Researcher: This site on a mycothiol-dependent maleylpyruvate isomerase metal-binding domain-containing protein from Actinomycetes mixes aromatic and aliphatic side chains with charged ones. A binder has to cover the greasy surfaces without stranding polar groups away from water.

The target is: MESDHRKQLLAGVLRTMQGVVDGMGPDDLGRVTPCAEYDVRRLVEHIVGWQQVFAASAAGLEPPLADGSPTYVASEDVSVDQRAASLALLESLESAGPTLTMPYRGETPTSVLVDELIAESVIHTWDLATSLGLEIAFEHEAVAVAHVGLTALLGESFAAEGFAQQSGPASGGDLVALLRRSGRSPVGESWHDHAGDEQIGRGSAPA

The starting minibinder, 81 residues long, is: MAEILERFPFFPRLPERVQRYLRRIEERYADDPEEMLREIRRALRGMIDRHFQLNPEHPLRVNLRALLGEVDEALAELRRR

Co-folded model of the target and the binder:
Amino acid sequence: MESDHRKQLLAGVLRTMQGVVDGMGPDDLGRVTPCAEYDVRRLVEHIVGWQQVFAASAAGLEPPLADGSPTYVASEDVSVDQRAASLALLESLESAGPTLTMPYRGETPTSVLVDELIAESVIHTWDLATSLGLEIAFEHEAVAVAHVGLTALLGESFAAEGFAQQSGPASGGDLVALLRRSGRSPVGESWHDHAGDEQIGRGSAPA
Amino acid sequence: MAEILERFPFFPRLPERVQRYLRRIEERYADDPEEMLREIRRALRGMIDRHFQLNPEHPLRVNLRALLGEVDEALAELRRR
């Protein structure tokens, strides 16, 4: 698969994420997420903060970190913040060489980092959509690449027995399998992997 | 002085890429064990935040937190000397 194609898959996933975040109002920031430690505000801060860190690192700039964590704090308009961070990330990756040095990752092939970003972006977009009661879909190929990226994030040589059991046989192209590999329990939801389809704007948290 | 990380039971349970990253810190600060451990601690905190803070029961996150605890204990022991 060509390097440009994987960056286009990432751009598509980030557009889906933008659509979910654009549908948020101020009252949504306090909702719980599938990530037990985080409400929506904290999850958005994590997402945008690391997008900013990766964008700066890919551009050869000092990443916005303090004491190991991103410095981003949610503004009055997190949608503008997320859109700006994702565009900066994509722009920096367009100019990147064949390897990049990322915080806490070391020197890594750019294609591997793009696959990892696809995996994280799919999973976190699902987290946000679930919190907001929205249905979303991703391109079939984006989910398949996300499986590759999640393997890269987890490391094939990771020896923890519980970890290996949760990883199970990979089912490429299957969003439910991807979410389970990441430690989510996607029950009561039906996610579709239609090419190019996105569903944005269904409101209401679970009652 | 070198190879402090190999004394920690949870270090070999991490992915090889994580182990290599931490070993580079160990090499870079080989002459200053206290600063070495502080920098490893900072990297572990960043890794926990970056990769796995959203699923606290994930085995990799459990192992990173365990190593962080071992590093904290080693820092405390070093400062008593």

Modeller: Every structure and outcome here is computed, and none has been confirmed by experiment. Replacements are always in the binder, and each mutant is built on the running best and compared with it.

Researcher: Take R17K/H58Y/N63D. Binder Arg17 lies against target Arg105 and hydrogen-bonds to the Ala152 backbone. Binder His58 touches target Phe163, while Asn63 has no regular partner. What happens?

Modeller: Predicted binding is about the same, so the starting design stays. Lys17 loses its contacts, Asp63 makes none, and Tyr58 spreads over target Leu154, Phe158 and Phe163. The gain and loss may cancel.

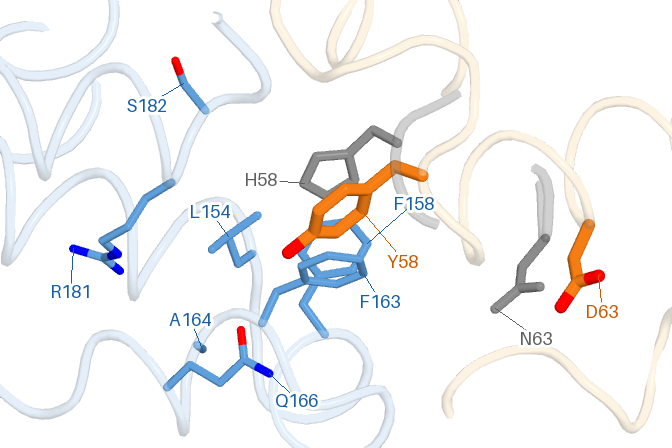
H58Y/N63D near target Leu154, Phe158 and Phe163, with old side chains gray, new ones orange and target residues blue. Each close-up shows one of several predicted models, with close polar atoms joined by dashes; the text goes by what most predictions agree on, which may be fewer bonds.

Researcher: What about Q53K? Binder Gln53, in a loop, only grazes target His46.

Modeller: It leaves predicted binding essentially unchanged and is not kept. Lys53 forms a salt bridge with target Glu120 and a backbone hydrogen bond to Arg184. The cost of stripping water from the charges may offset their attraction.

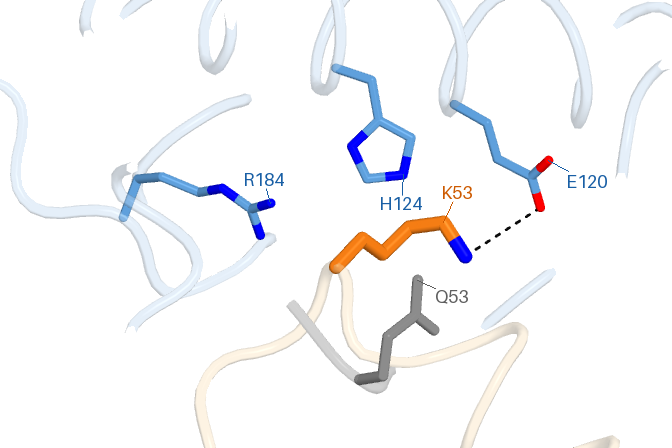
Q53K near target Glu120, His124 and Arg184, with the old binder laid onto the new pose.

Researcher: In R13F/R42T, binder Arg13 is a loop residue with no lasting contact, and Arg42, in helix 2, rests on target Asp67.

Modeller: The pair is predicted to boost binding and becomes the running best. Thr42 hydrogen-bonds to target Asp67 and touches Tyr104, while Phe13 finds no steady partner. A short hydroxyl-bearing side chain may fit here more neatly than arginine, though neither replacement can be credited separately.

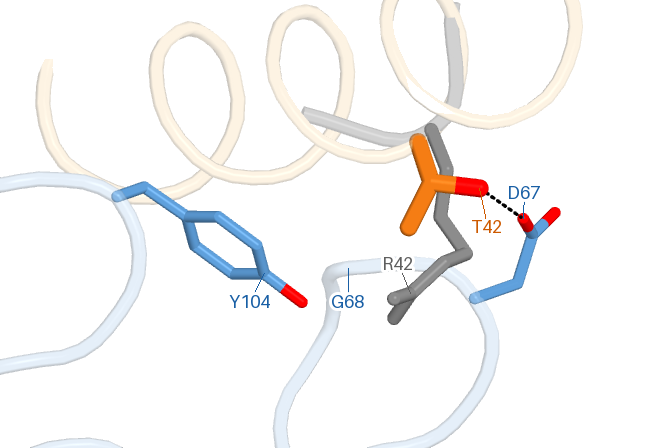
R42T beside target Asp67, Gly68 and Tyr104.

Researcher: And E16L/Q53Y/L60R? Binder Glu16 in helix 1 has no regular contact, Gln53 now touches target Tyr38, and Leu60 in helix 3 lies on target Leu154 and Phe158.

Modeller: This mutant is predicted to diminish binding and is dropped. Leu16 stays unengaged, Tyr53 reaches target Glu120, Ile123, Leu150 and Leu153, and Arg60 adds a hydrogen bond to the target's Leu154 backbone. Placing a charge on a hydrophobic patch may outweigh the extra contacts.

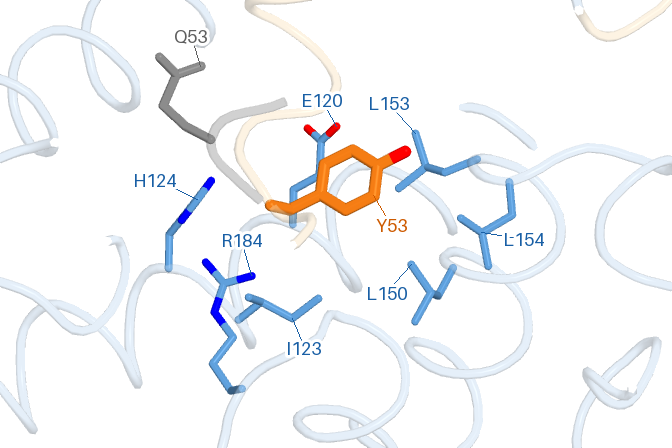
Q53Y among target Glu120, Ile123, Leu150 and Leu153, with the old binder laid onto the new pose.

Researcher: P15A/L54D changes loop residues. Binder Pro15 meets target Gly155 and Phe158, and binder Leu54 touches target His124 while its backbone bonds to Arg184.

Modeller: Together they are predicted to diminish binding greatly, so both originals stay. The mutant cannot be placed reliably on the target, leaving its contacts unknown. Losing proline's rigidity or exchanging a greasy side chain for a charge could be responsible.

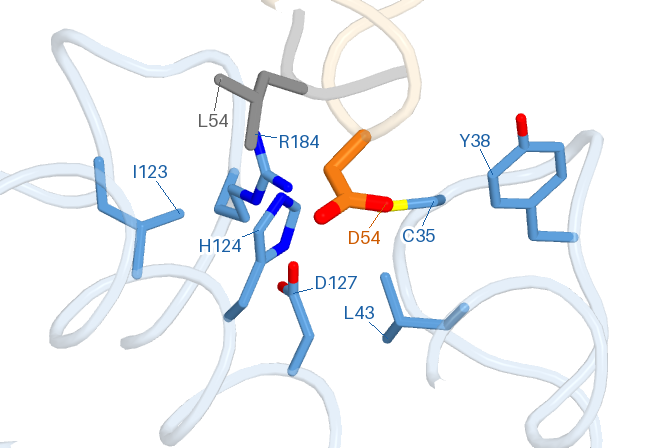
L54D near target Ile123, His124 and Asp127, with the mutant laid onto the earlier design's pose.

Researcher: What does F52G do? Binder Phe52, in the loop after helix 2, leans on target Glu37.

Modeller: Glycine is predicted to boost binding and joins the running best. It has no steady contact itself, but neighbouring Gln53 now hydrogen-bonds to target Glu37. Removing the ring plausibly frees that carboxylate for a polar partner, or lets the loop relax.

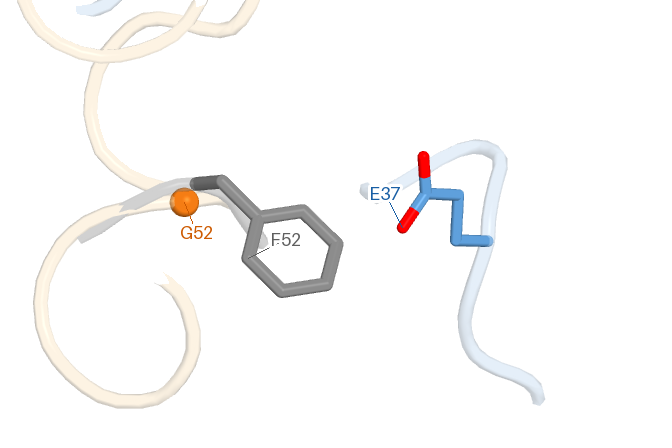
F52G beside target Glu37.

Researcher: Consider R45E/D49P in helix 2. Binder Arg45 skims target Asp67 and Gly68, and binder Asp49 hydrogen-bonds to target His46, Trp50 and Ser69.

Modeller: Predicted binding is sharply diminished, and the mutant is discarded. Pro49 merely brushes target Tyr38 and His46, and binder Arg50 loses its salt bridge to target Glu116. Proline lacks aspartate's polar side chain and may distort the helix, while Glu45 may repel target Asp67.

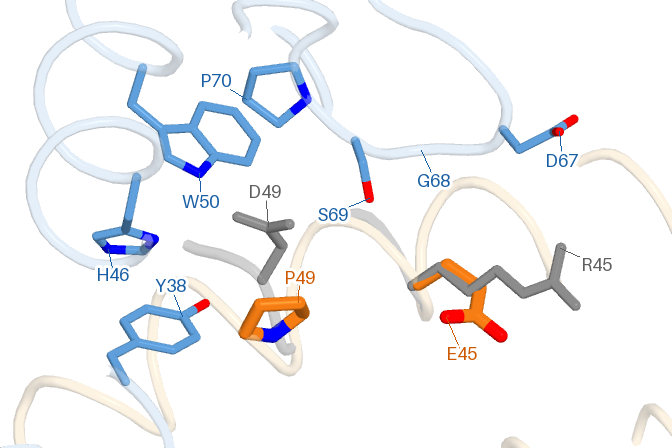
R45E/D49P near target His46, Trp50, Asp67 and Ser69.

Researcher: How about R45Q/M47W/L54I? Besides that lightly engaged Arg45, it alters Met47 in helix 2, against target Tyr104, and binder Leu54, now against target Glu120, Ile123 and Leu153.

Modeller: The combination is predicted to diminish binding and is set aside. Gln45 remains peripheral, and Trp47 adds a hydrogen bond to the target's Tyr104 backbone. Ile54 bonds through its backbone to target Arg184 but loses Ile123 and Leu153, so poorer hydrophobic fit is one possible cause.

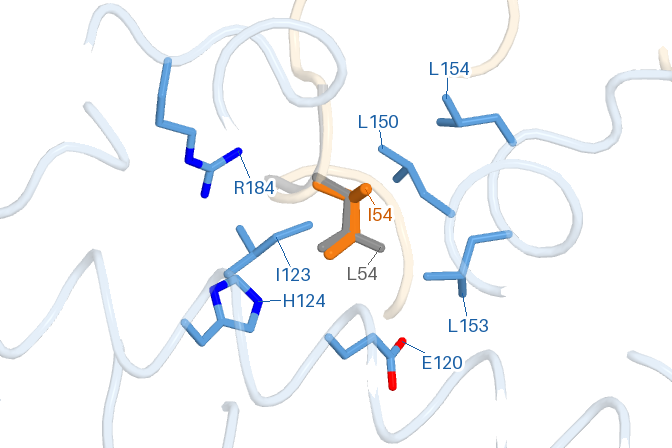
L54I near target Glu120, Ile123, Leu153 and Arg184.

Researcher: In R17A/H51S/N55K, binder Arg17 bonds to the backbone of target Ala152 and Leu153. Binder His51, in helix 2, touches that leucine, and loop residue Asn55 bonds to the target's Arg181 backbone.

Modeller: These are predicted to diminish binding, and none is retained. Ala17 only grazes target Glu156, Ser51 loses contact, and Lys55 bonds to the target's Gly183 backbone. The shortened side chains probably loosen the hold around target Leu153.

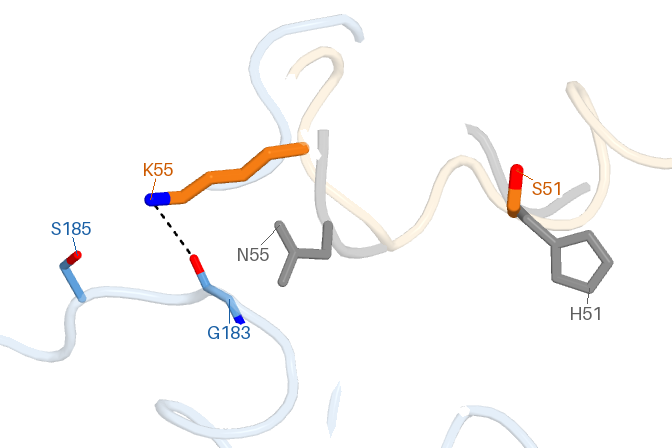
H51S/N55K with target Gly183 and Ser185, the old binder laid onto the new pose.

Researcher: What of Y21W/D49F? Binder Tyr21, in helix 1, lies along target Tyr104, Arg105 and Gly106 and bonds to the Tyr104 backbone. Binder Asp49 still bonds to target His46, Trp50 and Ser69.

Modeller: The prediction is greatly diminished binding, so the running best stands. Trp21 covers the same residues without the hydrogen bond, and Phe49 simply rests on target Ser69. Lost polar pairing at either position could explain it.

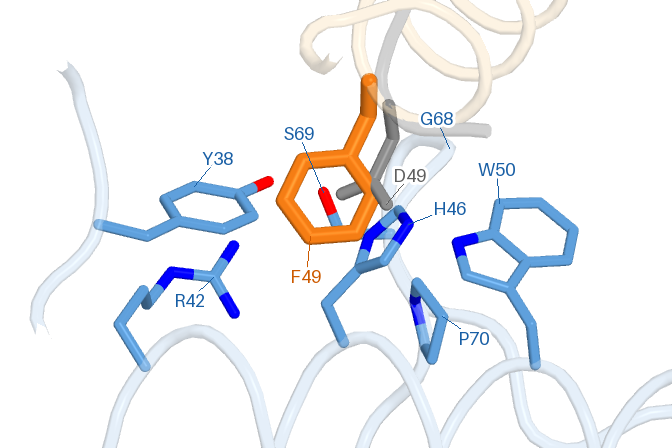
D49F near target His46, Trp50 and Ser69.

Researcher: And R17Y? Binder Arg17, in helix 1, has those backbone bonds to target Ala152 and Leu153, but sits near the like charge of target Arg105.

Modeller: Predicted binding holds level, and the mutant is not adopted. Tyr17 lies against target Arg105 and Phe158. Relief from repulsion may balance the lost hydrogen bonds.

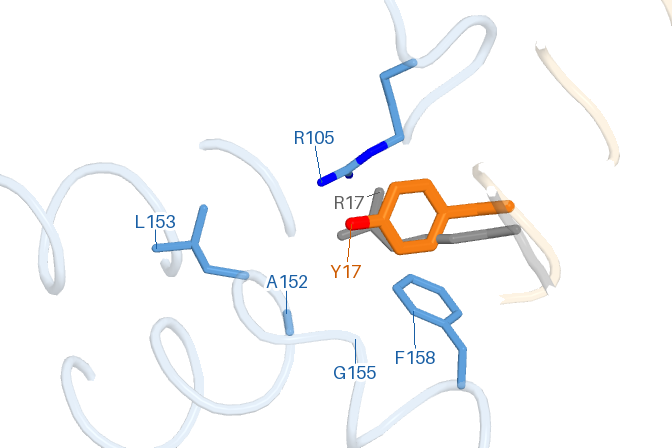
R17Y near target Arg105, Ala152, Leu153 and Phe158.

Researcher: A43F changes binder Ala43, where helix 2 meets target Tyr104. How does it fare?

Modeller: It is predicted to diminish binding severely, so alanine stays. Phe43 still touches target Tyr104, but binder Tyr21 loses its hydrogen bond there and its contact with target Gly106. The larger ring seems to wedge apart a close fit.

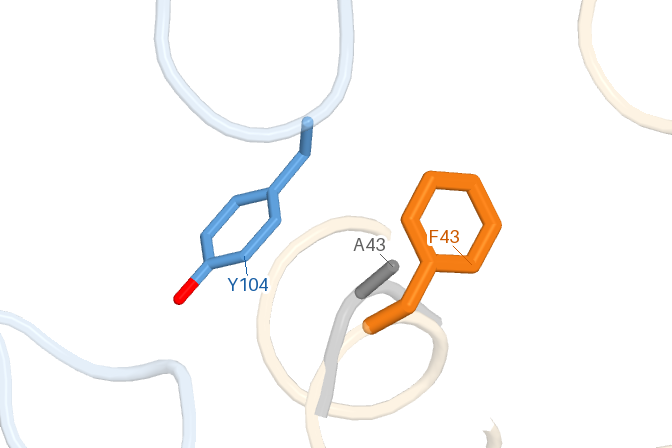
A43F against target Tyr104.

Researcher: Take M1R/R17Y/Q53G. Binder Met1 has no lasting contact, and Arg17 sits as before. Binder Gln53 touches target Cys35 and Tyr38, bonds to Glu37, and reaches Arg184 through its backbone.

Modeller: This set is predicted to boost binding, and all three enter the running best. Arg1 stays unengaged. Tyr17 lies on target Arg105 and Leu153 and bonds to the latter's backbone. Gly53 keeps only the bond to target Arg184, while binder Leu54 shifts onto target Leu154 and Ser182. Since R17Y alone makes little difference, a more pliable loop may contribute, but its share is not isolated.

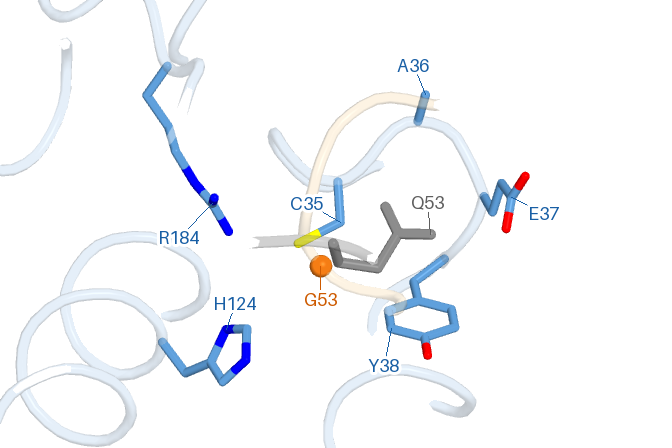
Q53G near target Cys35, Glu37, Tyr38 and Arg184.

Researcher: What about D49F by itself? Binder Asp49 now hydrogen-bonds to target Trp50 and Ser69, and through its backbone to His46.

Modeller: Phenylalanine is predicted to diminish binding and is rejected. It keeps the backbone bond and touches target Gly68 and Ser69, but the side-chain hydrogen bonds vanish. That suggests this spot prefers an acceptor, consistent with the other mutants that replace Asp49.

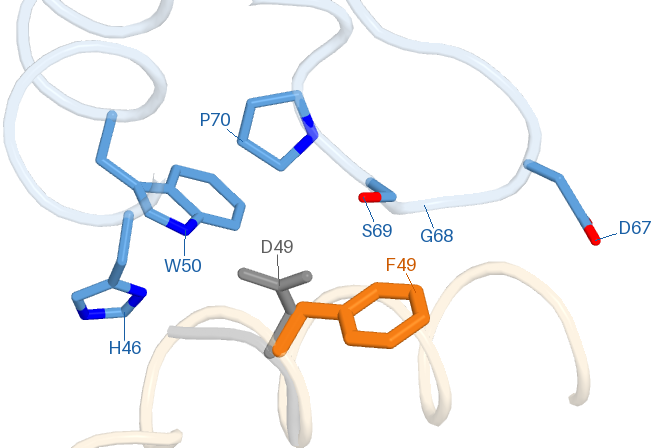
D49F near target His46, Trp50, Gly68 and Ser69.

Researcher: And R45K? Binder Arg45 now lies against target Asp67 in a salt bridge.

Modeller: There is no appreciable change in predicted binding, so arginine remains. Lys45 preserves the salt bridge, suggesting that either positive side chain serves.

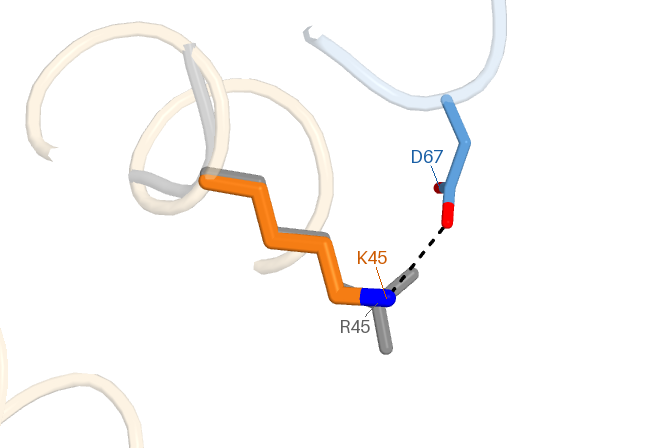
R45K beside target Asp67.

Researcher: V18D/R45K/R50M includes that swap. Binder Val18, in helix 1, has no regular partner. Binder Arg50, in helix 2, lies on target Trp50 and Phe54 and pairs with Glu116 and Glu120, close to Arg105.

Modeller: The mutant is predicted to diminish binding and is not kept. Lys45 holds its salt bridge, and Asp18 brushes target Tyr104. Met50 retains the aromatic contacts and adds target Tyr104 and Arg105, but cannot pair with the glutamates. That loss is a likely cause, though Asp18 may contribute.

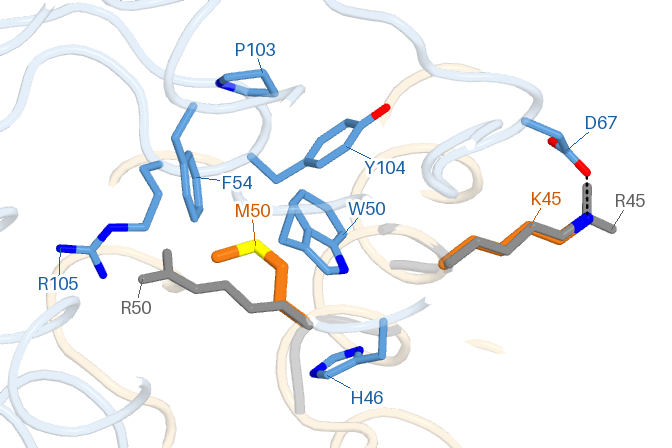
R45K/R50M near target Trp50, Phe54, Asp67 and Tyr104.

Researcher: What happens with R50M/L60V? Binder Arg50 has the same partners, and Leu60 rests on target Leu154 and Phe158.

Modeller: Diminished binding is predicted again, and the running best is unchanged. Val60 keeps leucine's partners. Met50 touches target Trp50, Tyr104 and Arg105 without salt bridges, and binder Tyr21 loses its hydrogen bond. Both methionine mutants point toward the value of arginine's charge, although neither isolates it.

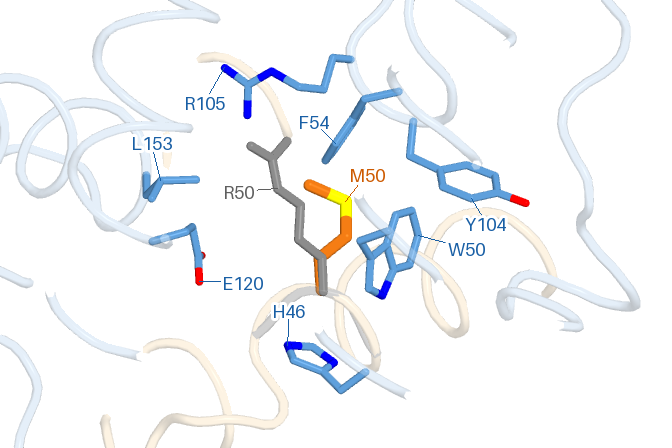
R50M near target Trp50, Tyr104, Arg105 and Glu120.

Researcher: Which design comes out best overall?

Modeller: The one carrying M1R/R13F/R17Y/R42T/F52G/Q53G. Together these are predicted to boost binding greatly over the start, with a confidently modelled interface.

Its sequence is: RAEILERFPFFPFLPEYVQRYLRRIEERYADDPEEMLREIRTALRGMIDRHGGLNPEHPLRVNLRALLGEVDEALAELRRR

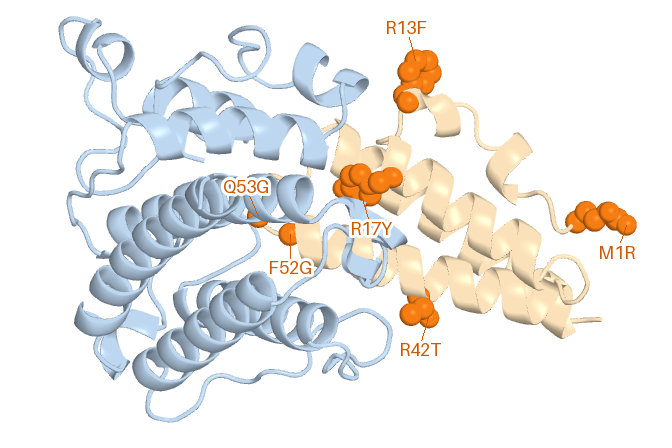
The final complex, with the target pale blue, the binder pale orange and side chains that differ from the start as orange spheres.

Researcher: So what does this target want from a binder?

Modeller: The predictions favor matched polar groups along helix 2: Asp49 accepting hydrogen bonds from target Trp50 and Ser69, Arg50 pairing with target Glu116 and Glu120, and arginine or lysine at 45 facing target Asp67. Around target Tyr104, they favor a small binder residue at 43, with Tyr21 bonding to the target backbone. Binder Pro15, His51, Leu54 and Leu60 cover the hydrophobic patch of target Leu153, Leu154 and Phe158, although their value is inferred from combined replacements.

They also favor glycine at binder position 52, while Gly53, Thr42 and Tyr17 have support only in combination. They disfavor bulk at 43 and loss of the acceptor at 49, and, less certainly, proline within helix 2, a neutral residue at 50, or charges at 54 and 60. Extra contacts alone are a poor guide, especially when they come at the expense of those polar pairings.